User: An arginine on a loop, just after three glycines in a row, marks this site on the medium/long-chain acyl-CoA thioesterase YigI. How does a 65-residue minibinder meet it?

Target: MSDGSYLRSQPDEKYLIRDETGTQTLIGYVVDVSDGVHGRCYLDVGPQHTNRHNVLHGGVATCMLDNACGCTGSLTVDPSGRAPFLTVSMTTHFIAPGRPGRVWATGTVKGGGRSILYIDAVLEHEDGTVIATSTGVFKRVPQEKLT

Starting binder: MTIEEALAAIEGKSPALQRVAFARFAHENGLGEEREQVIKEIDEAGSDDAVGEIITAYLRRKQRQ

This is the structural model for those sequences.
């Protein structure tokens, strides 16, 4: 019954966060909170994201993984995906070159307490080819401390 | 996810994974307002041990409705 369109179609716009921060606008990734538990973001990789050999910059890949983790942490407490989390530490493994086209980063909570979460993420091409993985430690920031 | 499945998913888990199970339950059942109240109660309690206790108490109250 699945026609596979959910993997190739535009995500539902009401669950997308676009251009919320200067970093998001600069890089161009879009946050997707539709899963409710796994935070995701996608980027349409183009020349502004790649080196002279059309390979996705490792820093951009890391930014996507970090954002997917932060969104994943946020979803544990806020369905909007906007509860603030800080990256404490993060390790990235680059497995295959990222190429032009749409890529997705997806976070998964692995454990933690009330405030400190251990979150892994995977960056993939739409065909499921893994570009990079990460593991990290993330901390919830109480809302009153952000201002 | 059913209430029984959510109760089972929380048992023996770390507080972070208890929050994940509850988030999935609330998301799948359209319980945004109730989720917000439970999250506020968890935040006010301020302890790791309270996470599972508060979520379990909520689920058992819901089960009796």
């Amino acid at each position: 019954m699945s026609d596979g369109s959910y993997l190739r179609s535009q995500p539902d716009e009401k669950y997308l966060i676009r251009d919320e921060t200067g970093t998001q606008t600069l890089i161009g990734y879009v946050v997707d909170v539709s899963d409710g538990v796994h935070g995701r973001c996608y980027l349409d990789v183009g020349p502004q994201h790649t080196n002279r050999h059309n390979v996705l910059h490792g820093g951009v890949a890391t930014c996507m993984l970090d954002n997917a983790c932060g969104c994943t942490g946020s979803l544990t407490v806020d369905p909007s995906g906007r509860a603030p989390f800080l990256t404490v530490s993060m390790t990235t493994h680059f497995i295959a070159p990222g190429r032009p086209g749409r890529v997705w980063a997806t976070g998964t909570v692995k454990g933690g307490g009330r405030s400190i979460l251990y979150i892994d993420a995977v960056l993939e091409h739409e065909d499921g080819t893994v570009i990079a993985t990460s593991t990290g430690v993330f901390k919830r920031v109480p809302q009153e401390k952000l201002t | 996810m059913t209430i029984e499945e959510a109760l089972a998913a929380i048992e023996g888990k770390s507080p972070a994974l208890q929050r994940v199970a509850f988030a999935r339950f609330a998301h799948e059942n359209g319980l945004g307002e109730e989720r917000e109240q439970v999250i506020k109660e968890i935040d006010e309690a301020g302890s790791d041990d309270a996470v599972g206790e508060i979520i379990t108490a909520y689920l058992r109250r819901k089960q009796r409705q």

Reply: That arginine is the target's R114, and the binder's fourth helix lies against it. Helix 2 runs across target V109 to G113 and reaches the loop from S34 to V37, while helix 3 faces target L75 to P79 and R140. Every structure here, like every rise or fall in binding, is a computational estimate rather than a measurement.

User: What does the swap R24Q in helix 2 do?

Reply: It is predicted to diminish binding. Both arginine and glutamine rest against target V37, so the contacts don't explain the drop. The starting binder remains the working design, the one each candidate is built on and compared with.

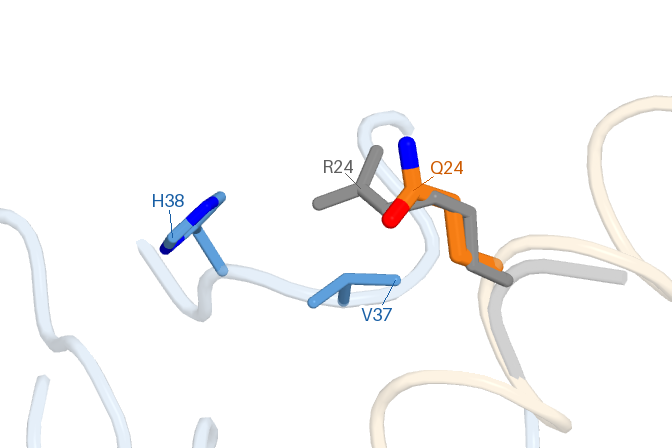
R24Q near target V37 and H38, with the old side chain gray, the new one orange and target residues blue. Each close-up shows one of several predicted models, with close polar atoms joined by dashes; the discussion ignores those that don't recur across predictions.

User: How about R19Y, A23L and V51A together?

Reply: Predicted binding diminishes sharply. In the working design, helix 2 sets R19 against target T76 and V77, and A23 grazes target G36, V37 and L75. V51 in helix 4 leans on target R114. The candidate has no reliable placement on the target. Leucine may crowd the space around position 23, but no swap can be singled out.

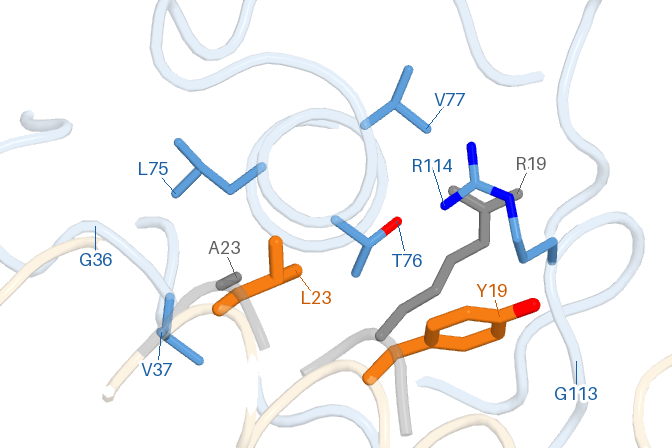
R19Y and A23L near target G36, V37, L75 to V77, G113 and R114.

User: And P15L, at the start of helix 2?

Reply: This is expected to diminish binding. Leucine keeps proline's contact with target G113 and adds a backbone hydrogen bond to G112, while binder D48 trades its bond to the backbone of target R114 for a salt bridge. Proline often suits the first turn of a helix, so its rigidity may matter more than the added contacts.

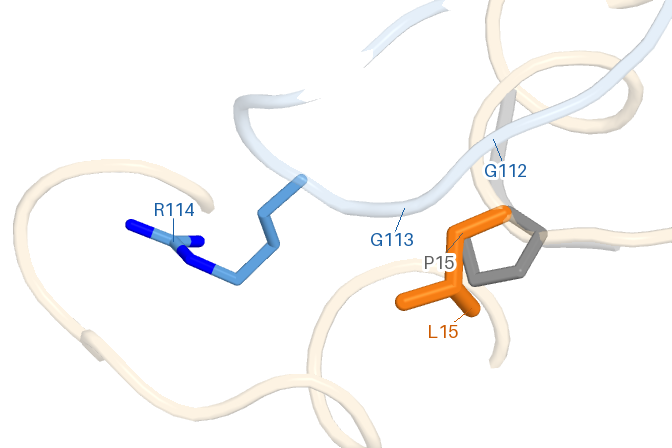
P15L beside target G112, G113 and R114.

User: What happens with A45S in helix 3?

Reply: It is predicted to boost binding, and joins the working design. Alanine has no lasting target contact, and serine only brushes target R114. Binder R19, however, leaves target T76 to lie against R114 and hydrogen-bond to its backbone. The benefit may therefore be indirect, through a better seating of that loop.

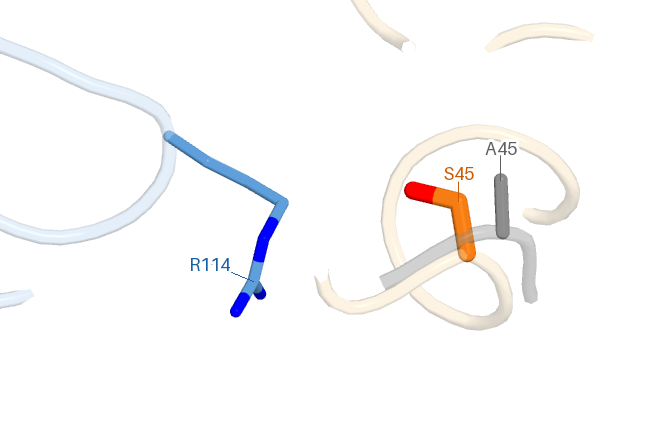
A45S beside target R114.

User: What about R35Q in the same helix?

Reply: The swap boosts computed binding and is carried forward with A45S. Arginine bonds to the backbone of target L75 and rests on P79, whereas glutamine only skims that stretch. Meanwhile, binder R24 gains a salt bridge and a backbone hydrogen bond with target D35. These may outweigh both the lost contacts and a new approach of binder E36 to the like-charged target D78.

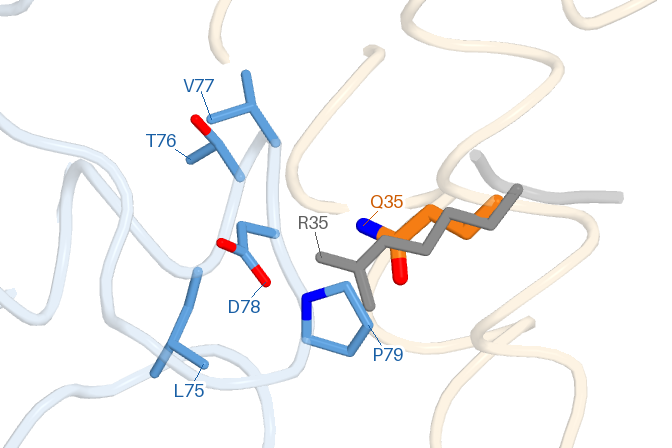
R35Q alongside target L75 to P79.

User: How does L17D in helix 2 fare?

Reply: It is predicted to diminish binding greatly. Leucine covers the target strand at V109, K110 and G111, while aspartate holds no steady contact, even with that lysine in the area. Binder R19 also stops leaning on target R114. A short, charged side chain probably cannot replace leucine's nonpolar surface.

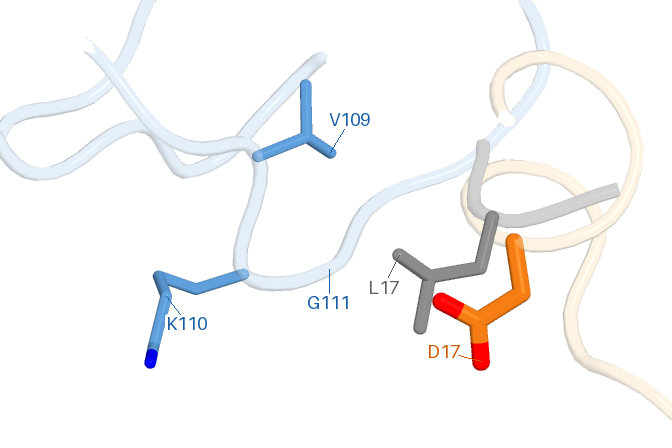
L17D beside target V109, K110 and G111.

User: Suppose helix 3 takes G32L, Q35Y and E36Q.

Reply: Modelled binding diminishes. L32 makes fuller contact with target P79 than glycine does, and Y35 goes beyond glutamine's light touch to bond with the target backbone from L75 to V77. Q36 stays on P79 and removes the charge opposition with target D78. All this looks favorable, so the contacts leave the result unexplained.

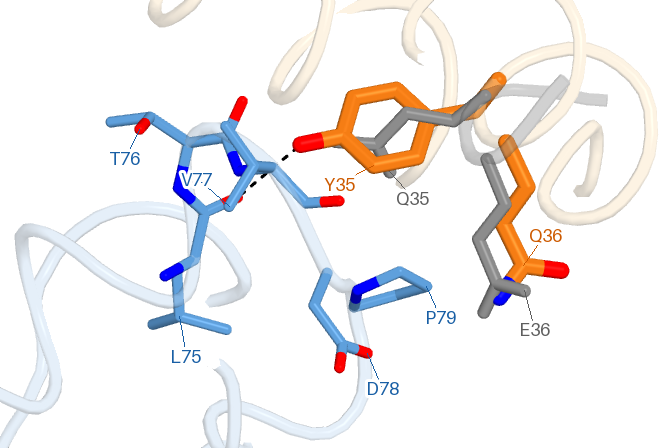
Q35Y and E36Q alongside target L75 to P79.

User: What does R24L do?

Reply: It diminishes predicted binding. Leucine still touches target V37, but cannot make arginine's salt bridge or hydrogen bond with target D35. Binder S14 and A16 gain contacts, while L17 and R19 lose some. Covering the valine alone appears insufficient at position 24.

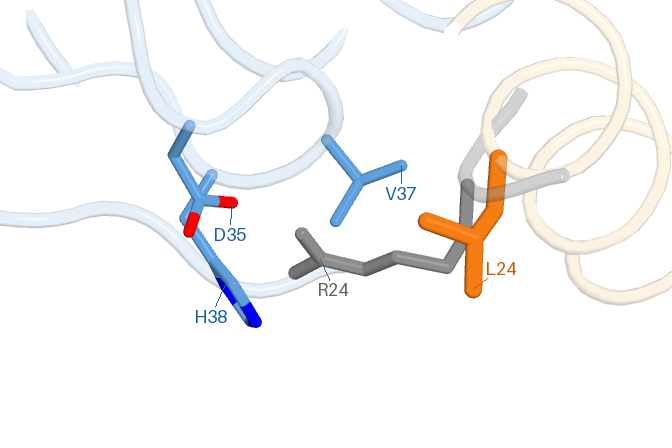
R24L near target D35, V37 and H38.

User: And the candidate with A16D, R19H and Q35F?

Reply: Binding is expected to diminish steeply, and no dependable bound arrangement emerges. In the working design, A16 nestles against target G111 and G112, R19 bonds to the backbone of target G113 and R114, and Q35 makes only glancing contact. An aspartate pressed against the glycines could be costly, and histidine lacks arginine's reach, but their effects can't be separated.

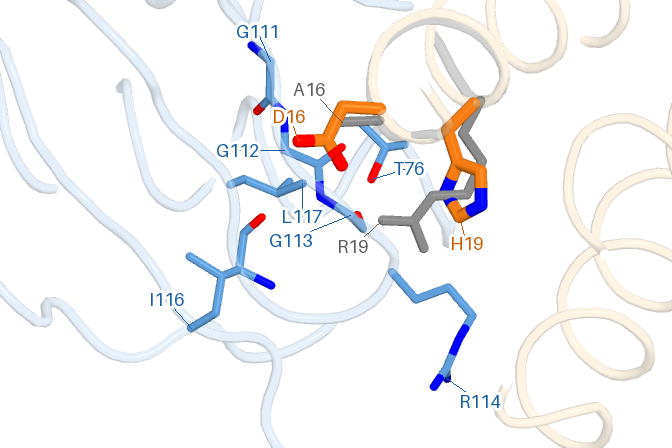
R19H and A16D, laid onto the working design's pose, near target T76, G111 to R114, I116 and L117.

User: What comes of S14R, Q35R and D48S?

Reply: Together they are predicted to diminish binding. In the loop before helix 2, R14 grazes the target glycines much as serine does. R35 bonds to the backbone of target L75 and V77. S48 in helix 4 keeps the bond to the backbone of target R114 but gives up the salt bridge. That loss may contribute, as may undoing the earlier R35Q swap.

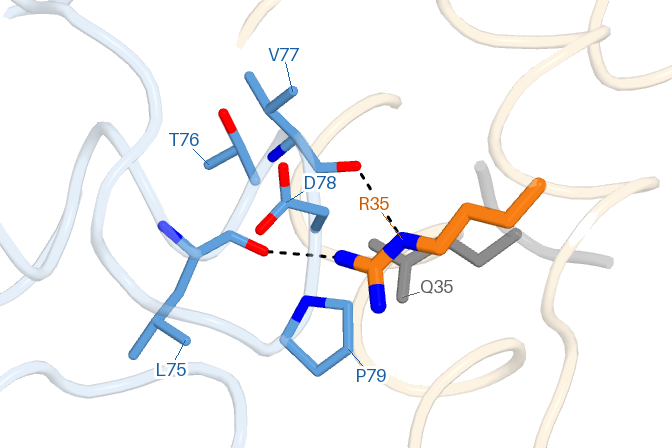
Q35R alongside target L75 to P79.

User: How about L17K, R19N and I39R?

Reply: This combination diminishes computed binding. K17 bonds to the backbone of target V109 but covers less of the strand than leucine. N19 only brushes target T76 and R114, without arginine's backbone bonds. In helix 3, R39 retains isoleucine's contact with target V77 while bringing positive charge near target R140. Any of these could be responsible.

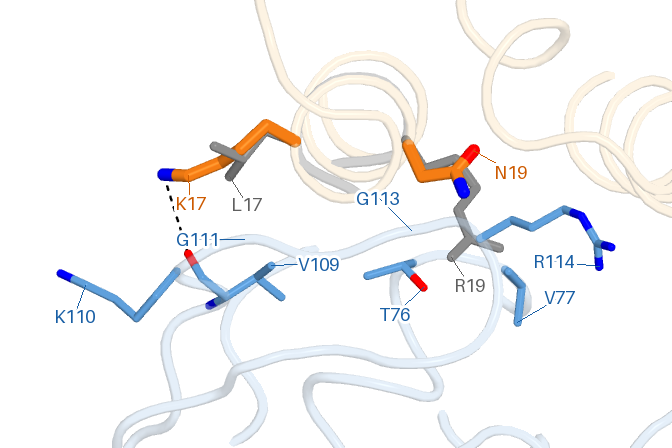
R19N and L17K near target T76, V77, V109 to G111, G113 and R114.

User: What if the swaps are P15R, I39F and S47I?

Reply: They are predicted to diminish binding by a wide margin. R15 stays against target G113, F39 spreads from target V77 across T76 to P79, and the loop residue I47 turns a faint contact with target R114 into a hydrogen bond through its own backbone. Binder R19 shifts from target G113 and R114 toward T76. The bulky ring might displace it, though this candidate doesn't isolate that effect.

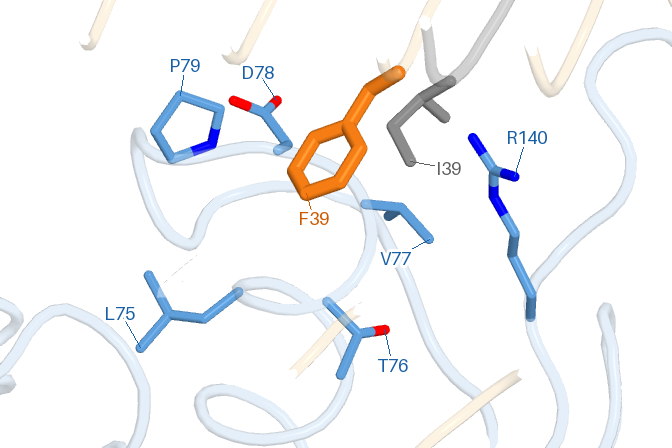
I39F near target L75 to P79 and R140.

User: And R24E, E36D and G46F?

Reply: Expected binding diminishes markedly. E24 still meets target V37, but an acid cannot pair with target D35 as arginine does. D36 loses target P79 and stays near the like-charged D78. In the loop before helix 4, F46 lacks glycine's backbone bond to target R114, and binder D48 loses its salt bridge there too. The cost may be shared among these patches.

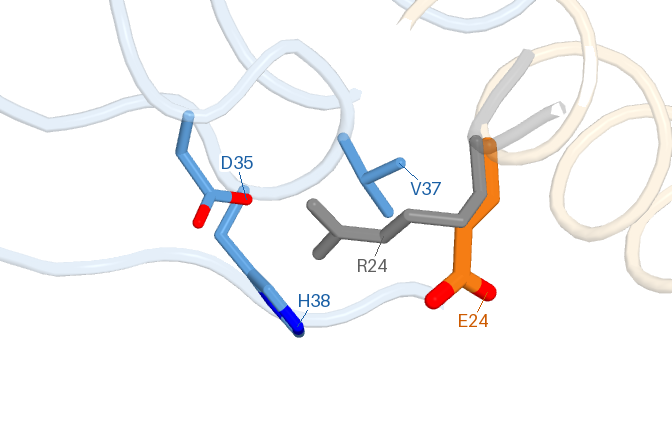
R24E near target D35, V37 and H38.

User: What does P15R do by itself?

Reply: A large drop in binding is predicted. Arginine touches target G113 as proline does, but binder L17 loses target G111, and binder G46 loses its bond to target R114. Taken with P15L, this suggests that proline helps position the binder against the glycines. It also means I39F need not be the cause of the earlier drop.

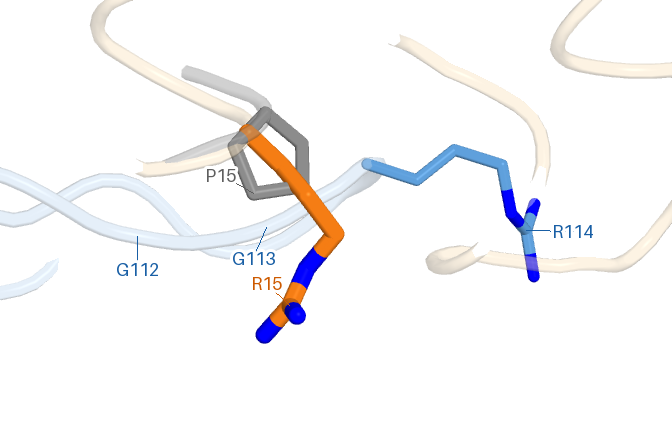
P15R beside target G112, G113 and R114.

User: How do P15F, L17F and R24M fare?

Reply: They greatly diminish modelled binding. F15 makes slighter contact with target G113 than proline, F17 keeps only target K110 of leucine's partners, and M24 holds target V37 without bonding to D35. Binder A16 also loses its backbone bond to target G112. The rings may be too bulky to let helix 2 sit close.

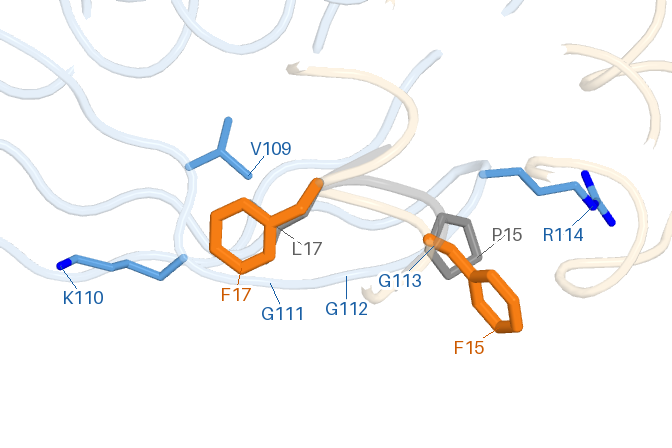
L17F and P15F along target V109 to R114.

User: What about S14D, F22L and E36K?

Reply: This candidate is predicted to boost binding and becomes the working design. D14 sits closer on target G111 and G112 than serine, bonding to the G112 backbone. K36 keeps the contact with target P79 and removes a negative charge near target D78. Position 22, in helix 2, has no steady target contact before or after. Closer fit and less repulsion are plausible reasons, though no swap is isolated, and the gain comes despite binder R24 losing its bonds to target D35.

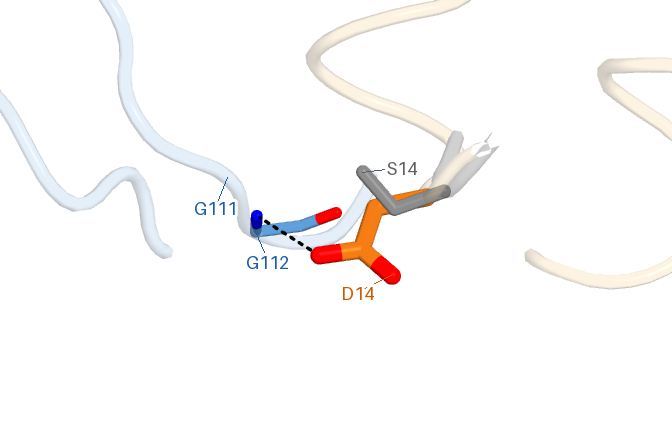
S14D beside target G111 and G112.

User: And H27F in helix 2?

Reply: Predicted binding diminishes. Histidine hydrogen-bonds to the backbone of target S34 and D35. Phenylalanine lies against target Y15 and S34 to G36, but its ring cannot form those bonds. Contacts shift elsewhere too, with binder V51 leaving target R114. This loop seems to prefer a polar partner to broader nonpolar cover.

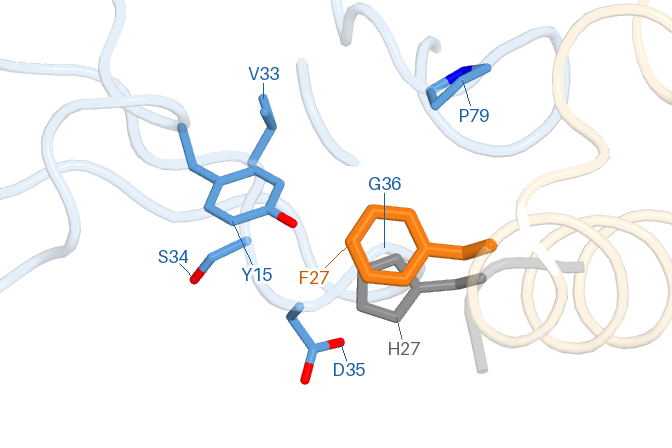
H27F near target Y15, V33 to G36 and P79.

User: Which design comes out best overall?

Reply: The one carrying S14D, F22L, R35Q, E36K and A45S, which together are predicted to boost binding greatly over the start, with a confidently modelled interface.

Its sequence: MTIEEALAAIEGKDPALQRVALARFAHENGLGEEQKQVIKEIDESGSDDAVGEIITAYLRRKQRQ

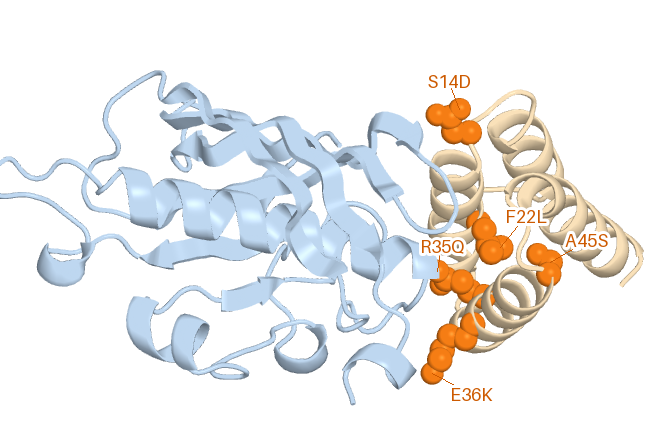
The whole final complex, with the target pale blue, the binder pale orange and side chains that differ from the start as orange spheres.

User: What does this target want from a binder?

Reply: The predictions favor a close fit along target V109 to G113, where glycines leave the backbone accessible. The binder supplies rigid P15, small A16 and aliphatic L17 and V20, with D14 as a hydrogen-bond acceptor. Around target R114, they favor R19 reaching the backbone, G46 in the loop and acidic D48, although evidence for these comes from combined swaps. Serine at binder position 45 helps on its own.

At the target's S34 to V37 loop, the preferred binder residues are hydrogen-bonding H27 and R24, whose advantage a salt bridge alone doesn't explain. Facing target L75 to P79, the favored design has neutral, polar Q35, positive K36 and nonpolar I39, with D43 pairing with target R140.

The predictions argue against replacing the binder's P15 or R24, putting an acid at 17, or trading H27's hydrogen bonds for a nonpolar ring. Added bulk also calls for caution, since several candidates gain contacts while their computed binding diminishes.